A methionine on a β-strand is the most distinctive residue of this site, where three side chains from the starting binder's first helix converge. It belongs to the target, the general stress protein FMN-binding split barrel domain-containing protein from Actinomycetes, whose strands and nearby helix form the surface met by an 84-residue, four-helix minibinder.

Target sequence, possibly one domain of the protein: MDKHTTPAEHAANLDDLIKGQRFVMFTTRDADGALTSRPMTIAEREESVFRFITQGDNDVSTQSDGQQVNLSLMDGSAYVSMSGTGRVERDTAKKRELWNRIQEAYAGDAEDPANVILEVNVNTAEYWDGGSQVATLIGLAKAAVTGERPDQGEHGTVQL

Starting binder sequence: HPLSDEDVFFIAAFAAMQARAYRKLDGDLDESTVRDVQKSFVRNLRGFHESGIIDISESQLRYFRNMSLDEFKRFLEAAERAAQ

Predicted complex (target, then binder):
């Protein structure tokens, strides 16, 4: 494992991990202060902004608008944790633009006011490119169910 | 019956991800945060099974659901440490 990764190489590694992803685990705080997570399909990513199509009155939308949230994802041997601020976008013209860009039938109707764009502007990210860490994570899971010690790995943090 | 190596890896990595996400929002894995993670963790593993992402049995899901908060917290912390 190369332990002397430059900041530019960290940013490139993060971009590669994110580029192929279809969903994230989206964590929010509800009105009672409890944290909850669910998978959310990425509609579009533009630099540090992630966009999701959802309904404006559901839990993830109401809990994200103006609030700190976390997005995390995993792809094979790697994973990313990203923190940012959510914002609900309801403007019909902006919805039409997104629907046109993504051309996904499951997105629903851009004209329906119940459908919104949930944007997350990510400001920090941590990642693990665990090519060599697969054995460590397998060891951890086996240790969790058997009581044996896991191996160790490497990680990096990228400010977006 | 036993989880595959790939599913064991997925579950451990998912635990590390969840712990970090919740820690970033709460700043600490106190008792209430650990409860929140445990509930979400089990629900999402079931969802991943239903979607074909992992193959986990109901008894294996019960194992995680029935872990004490202390046991589950130690599991999360070990997962985070291994992922560093």
């Amino acid at each position: 494992m190369d332990k002397h990764t430059t900041p530019a190489e960290h940013a490139a590694n993060l971009d590669d991990l994110i580029k192929g992803q279809r969903f994230v685990m989206f964590t929010t705080r509800d009105a009672d202060g409890a944290l909850t997570s669910r998978p959310m399909t990425i509609a579009e990513r533009e630099e540090s902004v992630f966009r999701f199509i959802t309904q404006g009155d559901n839990d993830v939308s109401t809990q994200s608008d103006g609030q700190q949230v976390n997005l995390s994802l995993m792809d094979g041997s790697a994973y990313v944790s990203m923190s940012g601020t959510g914002r609900v976008e309801r403007d019909t013209a902006k919805k039409r633009e997104l629907w046109n860009r993504i051309q996904e039938a499951y997105a629903g109707d851009a004209e329906d006011p119940a459908n919104v764009i949930l944007e997350v502007n990510v400001n920090t990210a941590e990642y693990w490119d665990g090519g060599s860490q697969v054995a460590t994570l397998i060891g951890l899971a086996k240790a969790a169910v058997t009581g044996e010690r896991p191996d160790q790995g490497e990680h990096g943090t990228v400010q977006l | 019956h036993p989880l595959s190596d790939e599913d064991v890896f997925f579950i451990a990595a998912f635990a590390a991800m969840q712990a970090r996400a919740y820690r970033k929002l709460d700043g600490d894995l106190d008792e209430s945060t650990v409860r929140d993670v445990q509930k979400s963790f089990v629900r999402n593993l079931r969802g991943f099974h239903e979607s074909g992402i992992i193959d986990i049995s109901e008894s294996q899901l019960r194992y995680f659901r029935n872990m004490s908060l202390d046991e589950f917290k130690r599991f999360l912390e070990a997962a985070e440490r291994a992922a560093q």

All structures and binding outcomes here are computed rather than measured, and they may be mistaken. Each variant edits the binder and is compared with the baseline, the best design up to that point.

## Variant 1: Met17Arg, Gln18Ala, Ala83Ile

In helix 1, Met17 lies against target Ser72, Leu73, Tyr79 and that central methionine, Met74, while Gln18 hydrogen-bonds to target Ser37. Ala83, in helix 4, touches target Tyr79. The predicted verdict on these edits is greatly reduced binding. The variant cannot be placed reliably on the target. Arginine may bring a charge into a largely nonpolar patch, and alanine cannot keep the side-chain hydrogen bond, but the three effects are not separable.

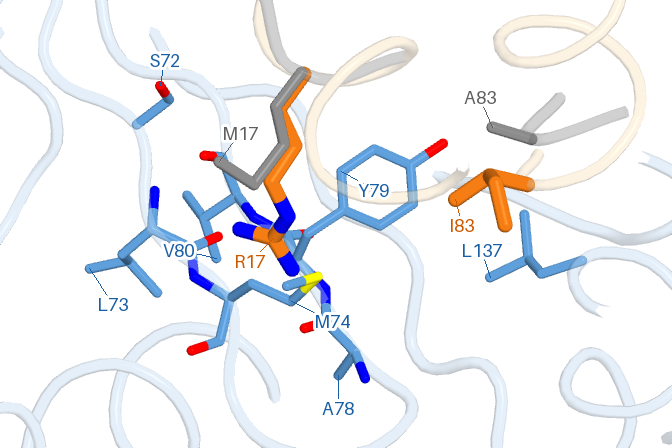
Met17Arg and Ala83Ile are laid onto the earlier design's pose, with old side chains gray, new ones orange and target residues, including Met74 and Tyr79, blue. The close-ups each come from a single predicted structure, whose polar contacts are dashed; some don't hold up in repeat predictions, and the text doesn't count them.

## Variant 2: Ala78Leu

Binder Ala78, in helix 4, rests on target Leu140. With leucine here, the design is predicted to underperform the baseline. No dependable binding geometry emerges. One possibility is that a branched side chain fits poorly between the two helices, despite its suitably nonpolar character.

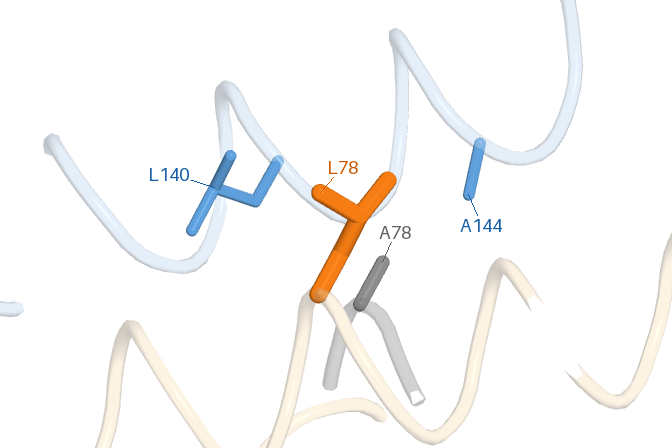
Ala78Leu is shown beside target Leu140 and Ala144.

## Variant 3: Val8Asp

Val8, early in helix 1, contacts target Ala141 and Lys142. The Val8Asp variant, set against the baseline, is a weaker binder in the prediction. Its contacts are uncertain, but partly burying a carboxylate probably costs more than the nearby lysine can repay.

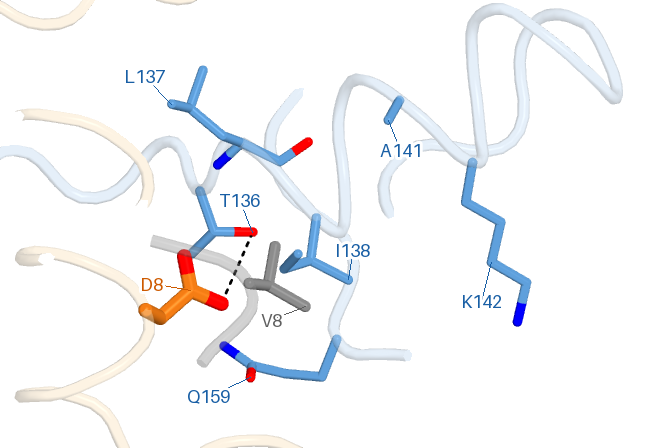
Val8Asp is shown with target Ile138, Ala141 and Lys142.

## Variant 4: Ala21Lys

Ala21 points from helix 1 toward Asn70 on a target strand. Carrying Ala21Lys, the binder is expected to interact far more weakly than the baseline does. The complex has no well-defined arrangement, plausibly because a long, charged side chain lacks room where the helix meets the sheet.

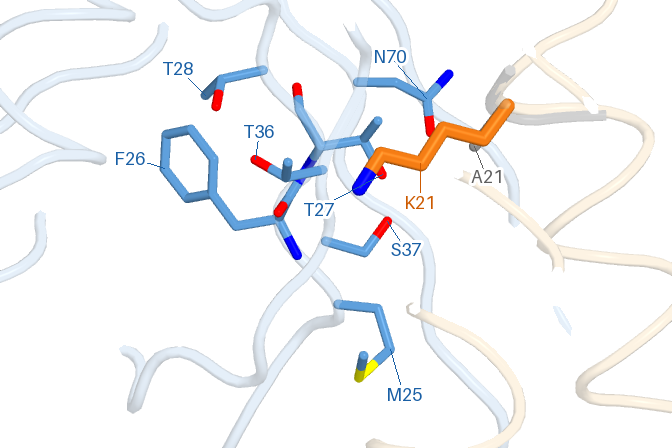
Ala21Lys is laid onto the earlier design's pose near target Thr27, Ser37 and Asn70.

## Variant 5: Phe9Ile, Tyr22Arg, Asp36Asn

Binder Phe9 sits among target Gly76, Ser77, Val134, Leu137 and Ile138. Further along helix 1, Tyr22 covers target Thr27, Leu35 and Thr36 and hydrogen-bonds to Ser37. Asp36, in helix 2, meets target Ala34 and bonds to the Leu35 backbone. The computed consequence of these edits is that binding worsens sharply. No trustworthy placement is found. Losing two well-packed aromatic rings is a likely cause, although no edit is tested alone.

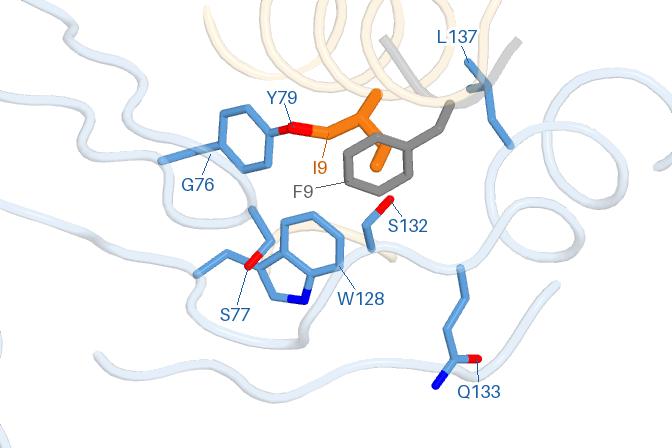
Phe9Ile is shown with target Gly76, Ser77 and Leu137.

## Variant 6: Phe10Ile

Phe10, in helix 1, leans on target Met74. The bottom line on Phe10Ile is much poorer predicted binding. The isoleucine's contacts cannot be assigned with confidence. Both residues are hydrophobic, so shape probably matters: a flat aromatic ring pairs with methionine in a way that a β-branched chain may not.

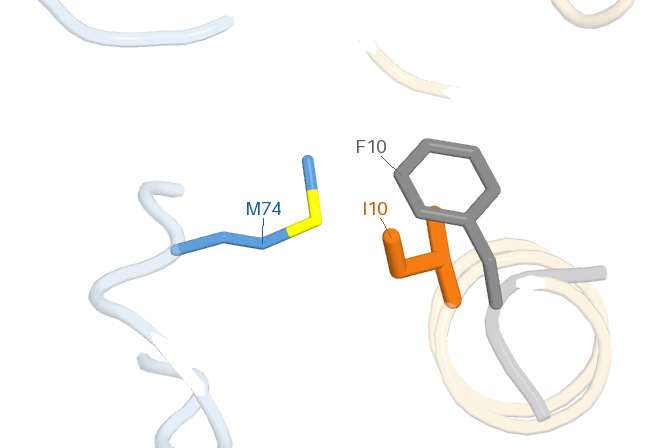
Phe10Ile is shown next to target Met74.

## Variant 7: Lys24Asn

Lys24, late in helix 1, forms a salt bridge with target Glu126. The verdict on Lys24Asn is greatly improved predicted binding, and this variant becomes the baseline. Asn24 hydrogen-bonds to target Asn70, while binder Ala83 loses contact with target Tyr79. An exposed salt bridge often contributes little, and a short, neutral amide may sit more comfortably against the sheet.

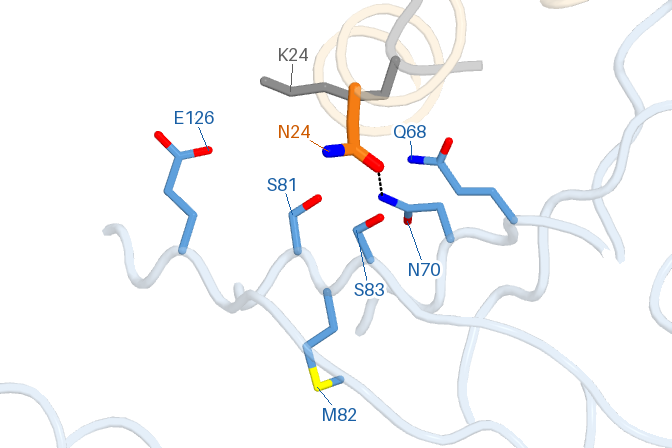
Lys24Asn is shown with target Asn70, Ser81 and Glu126.

## Variant 8: Ala13Leu

Ala13, midway along helix 1, only grazes target Met74 and Gly76. With leucine here, the design roughly matches the baseline in predicted binding, so the baseline stays. Leu13 reaches target Met74, Ser77 and Tyr79. Binder Phe75 gains target Leu140, and binder Phe9 loses target Gly76. There appears to be room for leucine, but the added packing brings no clear benefit.

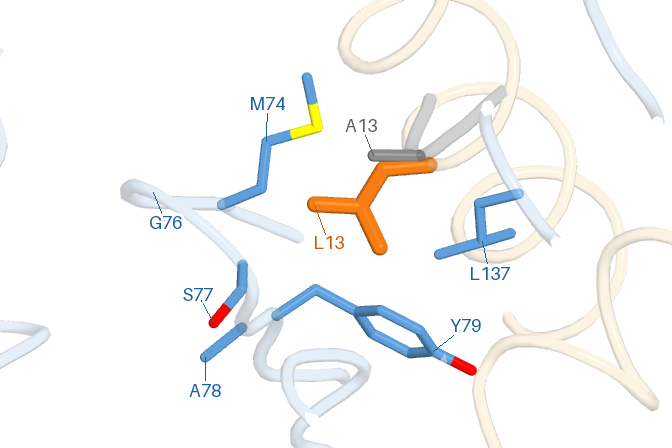
Ala13Leu is shown among target Met74, Ser77 and Tyr79.

## Variant 9: Gln18Thr

Binder Gln18 extends from helix 1 to hydrogen-bond with target Ser37. Set against the baseline, the Gln18Thr variant is modelled as a much weaker binder, and its position on the target is unresolved. Threonine is probably too short to keep the bond and is also less suited to a helix. Lost reach would apply equally to the alanine in variant 1.

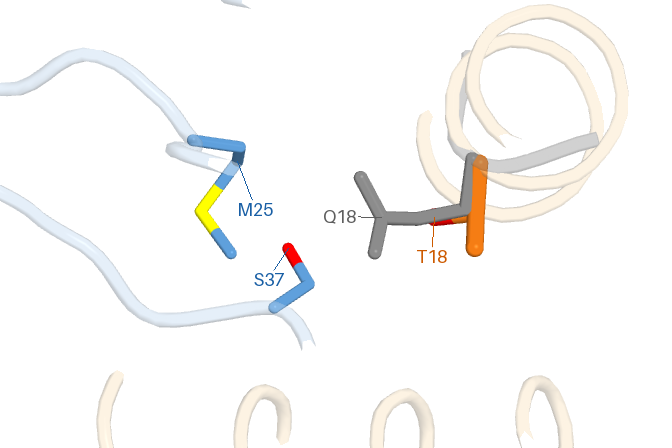
Gln18Thr is shown with target Met25 and Ser37.

## Variant 10: Val8Ala, Ala13Leu, Tyr63Ala

Binder Val8 touches target Ile138, Ala141 and Lys142, and binder Ala13 skims target Met74 and Gly76. Tyr63, in helix 3, contacts target Ala144, Val145 and Gly147 and hydrogen-bonds to the Ala144 backbone. Carrying these edits, the binder forms a far stronger predicted interaction than the baseline, and all three are carried forward alongside Lys24Asn.

Ala8 keeps target Ile138 and Lys142, Leu13 meets target Met74, Ser77 and Tyr79, and Ala63 retains only target Val145. Binder Asp5, Ile11 and Ala16 gain target Ile138, Ala141 and Tyr79, respectively. Binder Phe9 loses target Gly76, and binder Tyr22 and Asn24 give up bonds to the target's Ser37 backbone and Asn70. Smaller side chains at positions 8 and 63 may let helix 1 settle closer. Ala13Leu is neutral alone, so the gain seems to need at least one of the other edits.

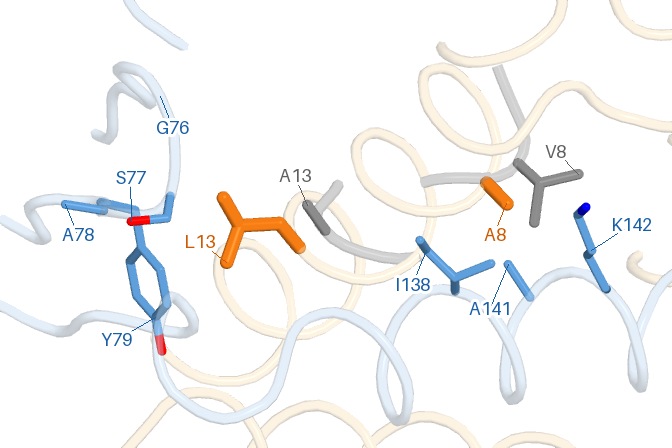
Ala13Leu and Val8Ala are shown with target Ser77, Tyr79, Ile138 and Lys142.

## Variant 11: Phe9Leu, Ala82Asn, Gln84His

Binder Phe9 contacts target Ser77, Val134, Leu137 and Ile138. At the binder's C-terminal end, Ala82 lies against target Gln133, Thr136 and Leu137, and Gln84 against target Trp128. Under these edits predicted binding holds, and none is retained. Leu9 keeps only target Val134 and Leu137, Asn82 keeps the alanine's partners, and His84 adds a hydrogen bond to target Tyr79. Binder Arg20 gains a salt bridge with target Glu126. The new polar contacts may offset the lost packing.

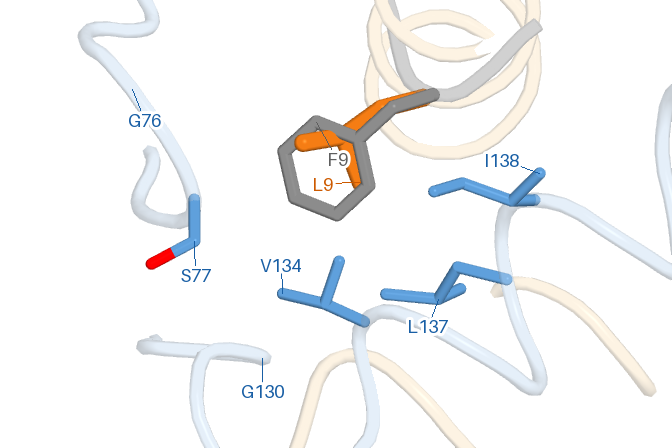
Phe9Leu is shown with target Ser77, Val134, Leu137 and Ile138.

## Variant 12: Phe75Tyr

Phe75, in helix 4, covers target Leu140 and Ala144. On balance, Phe75Tyr leaves computed binding essentially unaffected and is not kept. Tyrosine has the same partners, suggesting that its hydroxyl is simply tolerated. Binder Tyr22 regains its bond to the target Ser37 backbone, and binder Asn24 trades bonds with target Ser81 and Glu126 for one with Asn70.

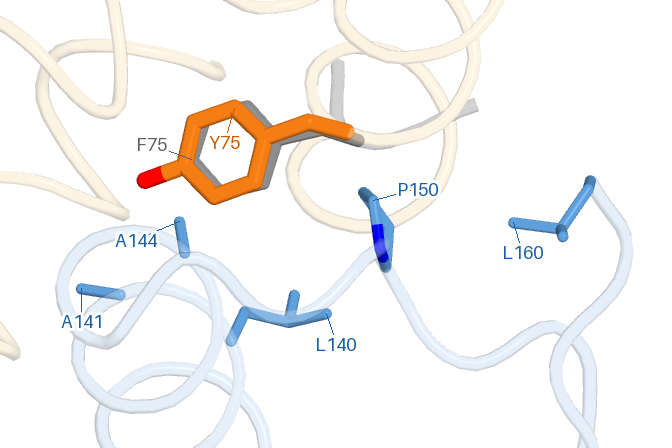
Phe75Tyr is shown beside target Leu140 and Ala144.

## Variant 13: Met17Tyr, Gln60Tyr, Ala78Tyr

Binder Met17 nestles among target Met25, Ser72, Leu73, Met74 and Tyr79. Gln60, in helix 3, touches target Val145, and binder Ala78 touches target Leu140. The modelled verdict on the three tyrosines is severely reduced binding. No reliable complex results. A rigid ring may not fit the space that flexible methionine fills, though either of the other edits could contribute.

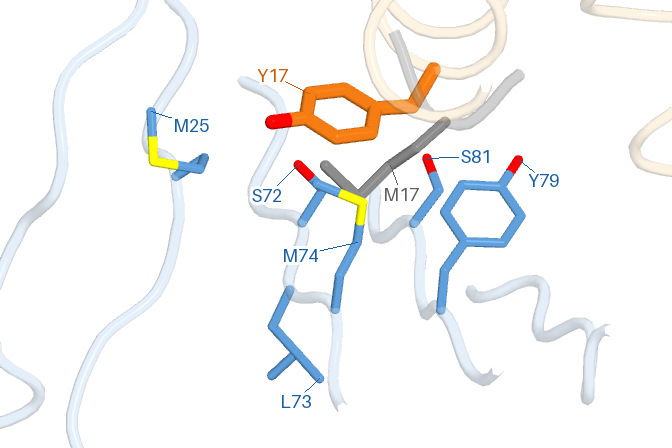
Met17Tyr is shown among target Met25, Ser72, Met74 and Tyr79.

## Variant 14: Ala21Met

The methyl group of binder Ala21 sits against target Asn70. With methionine in its place, the design is predicted to fall far short of the baseline. Met21 touches target Thr27 as well as Asn70, binder Tyr22 gains a bond to the target Leu35 backbone, and binder Phe48 reaches target Met25. However, binder Asn24 loses its bonds to target Ser81 and Glu126, and binder Leu25 loses target Val69. Since lysine also fares badly here, bulk is a likelier problem than charge alone.

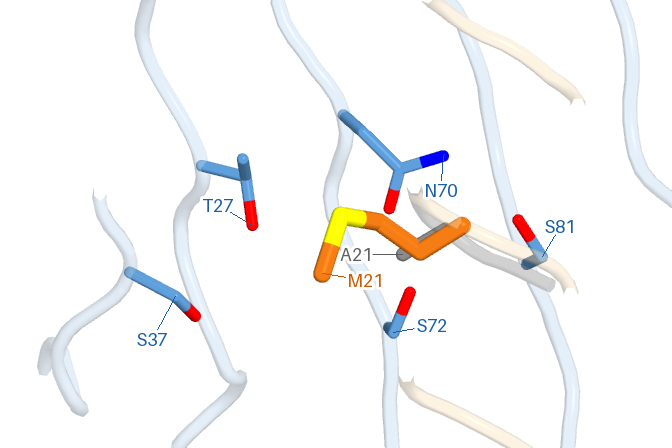
Ala21Met is shown with target Thr27, Asn70 and Ser81.

## Variant 15: Leu3Arg, Arg74Glu, Ala78Arg

Leu3, in the binder's opening loop, touches target Val145. In helix 4, Arg74 has no consistent target partner, and Ala78 meets target Leu140. This variant is expected to bind about as well as the baseline, which stays in place. Neither Arg3 nor Glu74 engages the target steadily, while Arg78 lies along target Leu140 and Pro150. Binder Asn24 switches from target Ser81 and Glu126 to Asn70. Position 78 can thus hold a large residue in this setting, perhaps because arginine bends away more readily than leucine or tyrosine.

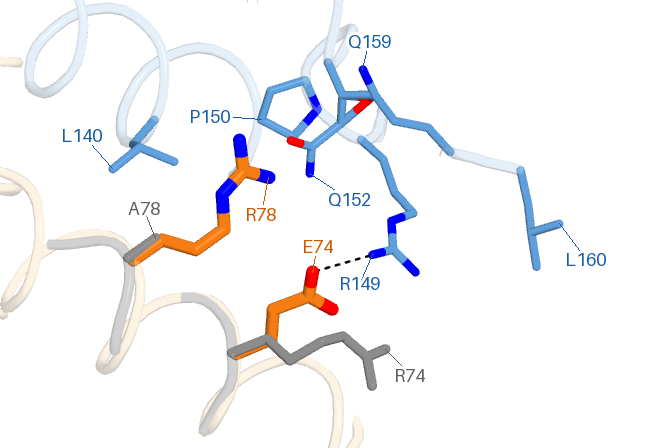
Ala78Arg and Arg74Glu are shown with target Leu140, Arg149 and Pro150.

## Variant 16: Phe75Leu

The ring of binder Phe75 spans Leu140 and Ala144 on the target helix. Carrying Phe75Leu, the binder forms a predicted interaction about equal to the baseline's, and the edit is not adopted. Leu75 keeps only target Leu140. Together with the tyrosine result, this suggests that nonpolar contact suffices here, with or without a ring.

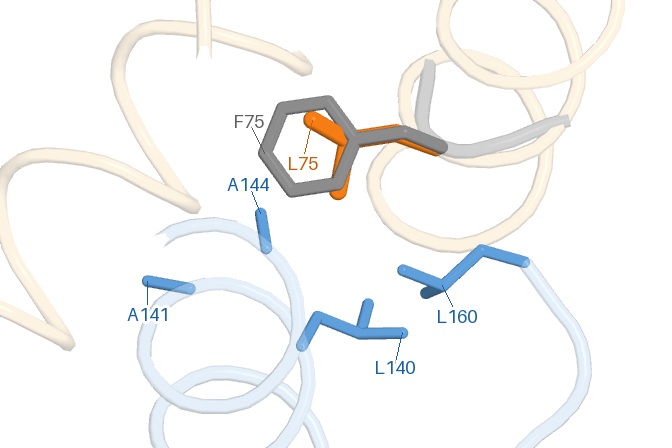
Phe75Leu is shown near target Leu140 and Ala144.

## Variant 17: Met17Val, Ala21Thr, Asn44Tyr

Binder Met17 fills the patch around target Met74, and binder Ala21 faces target Asn70. Asn44, in helix 2, touches target Met25 and bonds to the Ser37 backbone. The predicted consequence of these edits is much worse binding. Val17 retains only target Tyr79, Thr21 contacts target Thr27 and hydrogen-bonds to Asn70, and Tyr44 keeps target Met25 but not the backbone bond. Binder Arg20 gains a salt bridge with target Glu126, yet binder Phe14, Ala16 and Gln18 lose target Met25, Tyr79 and Ser37, respectively. Underfilling position 17 while crowding position 21 may unseat helix 1, though no single edit can be blamed.

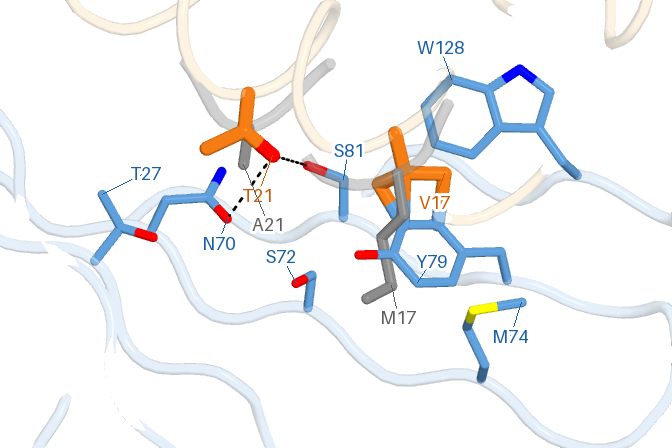
Met17Val and Ala21Thr are shown with target Thr27, Asn70, Met74 and Tyr79.

## The best design and the target's preferences

Variant 10 ranks highest overall. It carries Val8Ala, Ala13Leu, Lys24Asn and Tyr63Ala and is predicted to bind far better than the starting design, with a confidently modelled interface.

Final binder sequence: HPLSDEDAFFIALFAAMQARAYRNLDGDLDESTVRDVQKSFVRNLRGFHESGIIDISESQLRAFRNMSLDEFKRFLEAAERAAQ

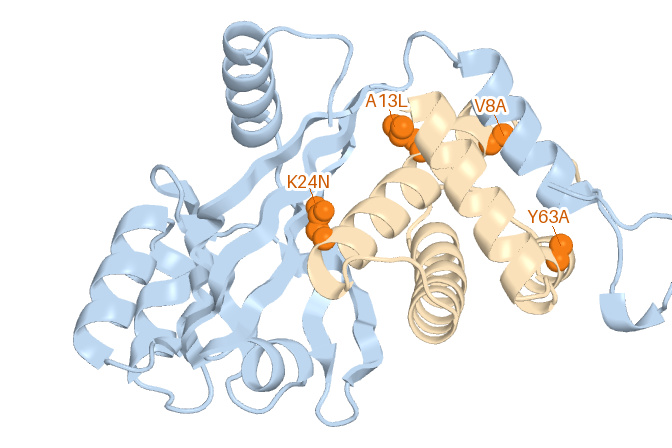
The whole final complex is shown with the target pale blue, the binder pale orange and side chains that differ from the start as orange spheres.

The predictions favor a binder whose first helix lies close against the target's strands. Single edits support an aromatic ring at position 10 against target Met74, glutamine at 18 to reach target Ser37, alanine at 21 opposite target Asn70, and asparagine over lysine at 24. Flexible Met17 and aromatic Tyr22 in the binder also appear to carry the interface, although they are changed only alongside other residues. Binder Leu25 and the salt bridges from Asp5 and Asp26 to target Lys142 and Arg29 are present in both the starting and final models but remain untested.

Against the target helix, the predictions favor alanines at binder positions 8 and 63, as part of a set with leucine at 13. Position 75 accepts phenylalanine, tyrosine or leucine. The changes to avoid, by these predictions, are aspartate at 8, β-branched replacements at 10 and 18, added bulk at 21, leucine at 78 and, more tentatively, any replacement of Met17.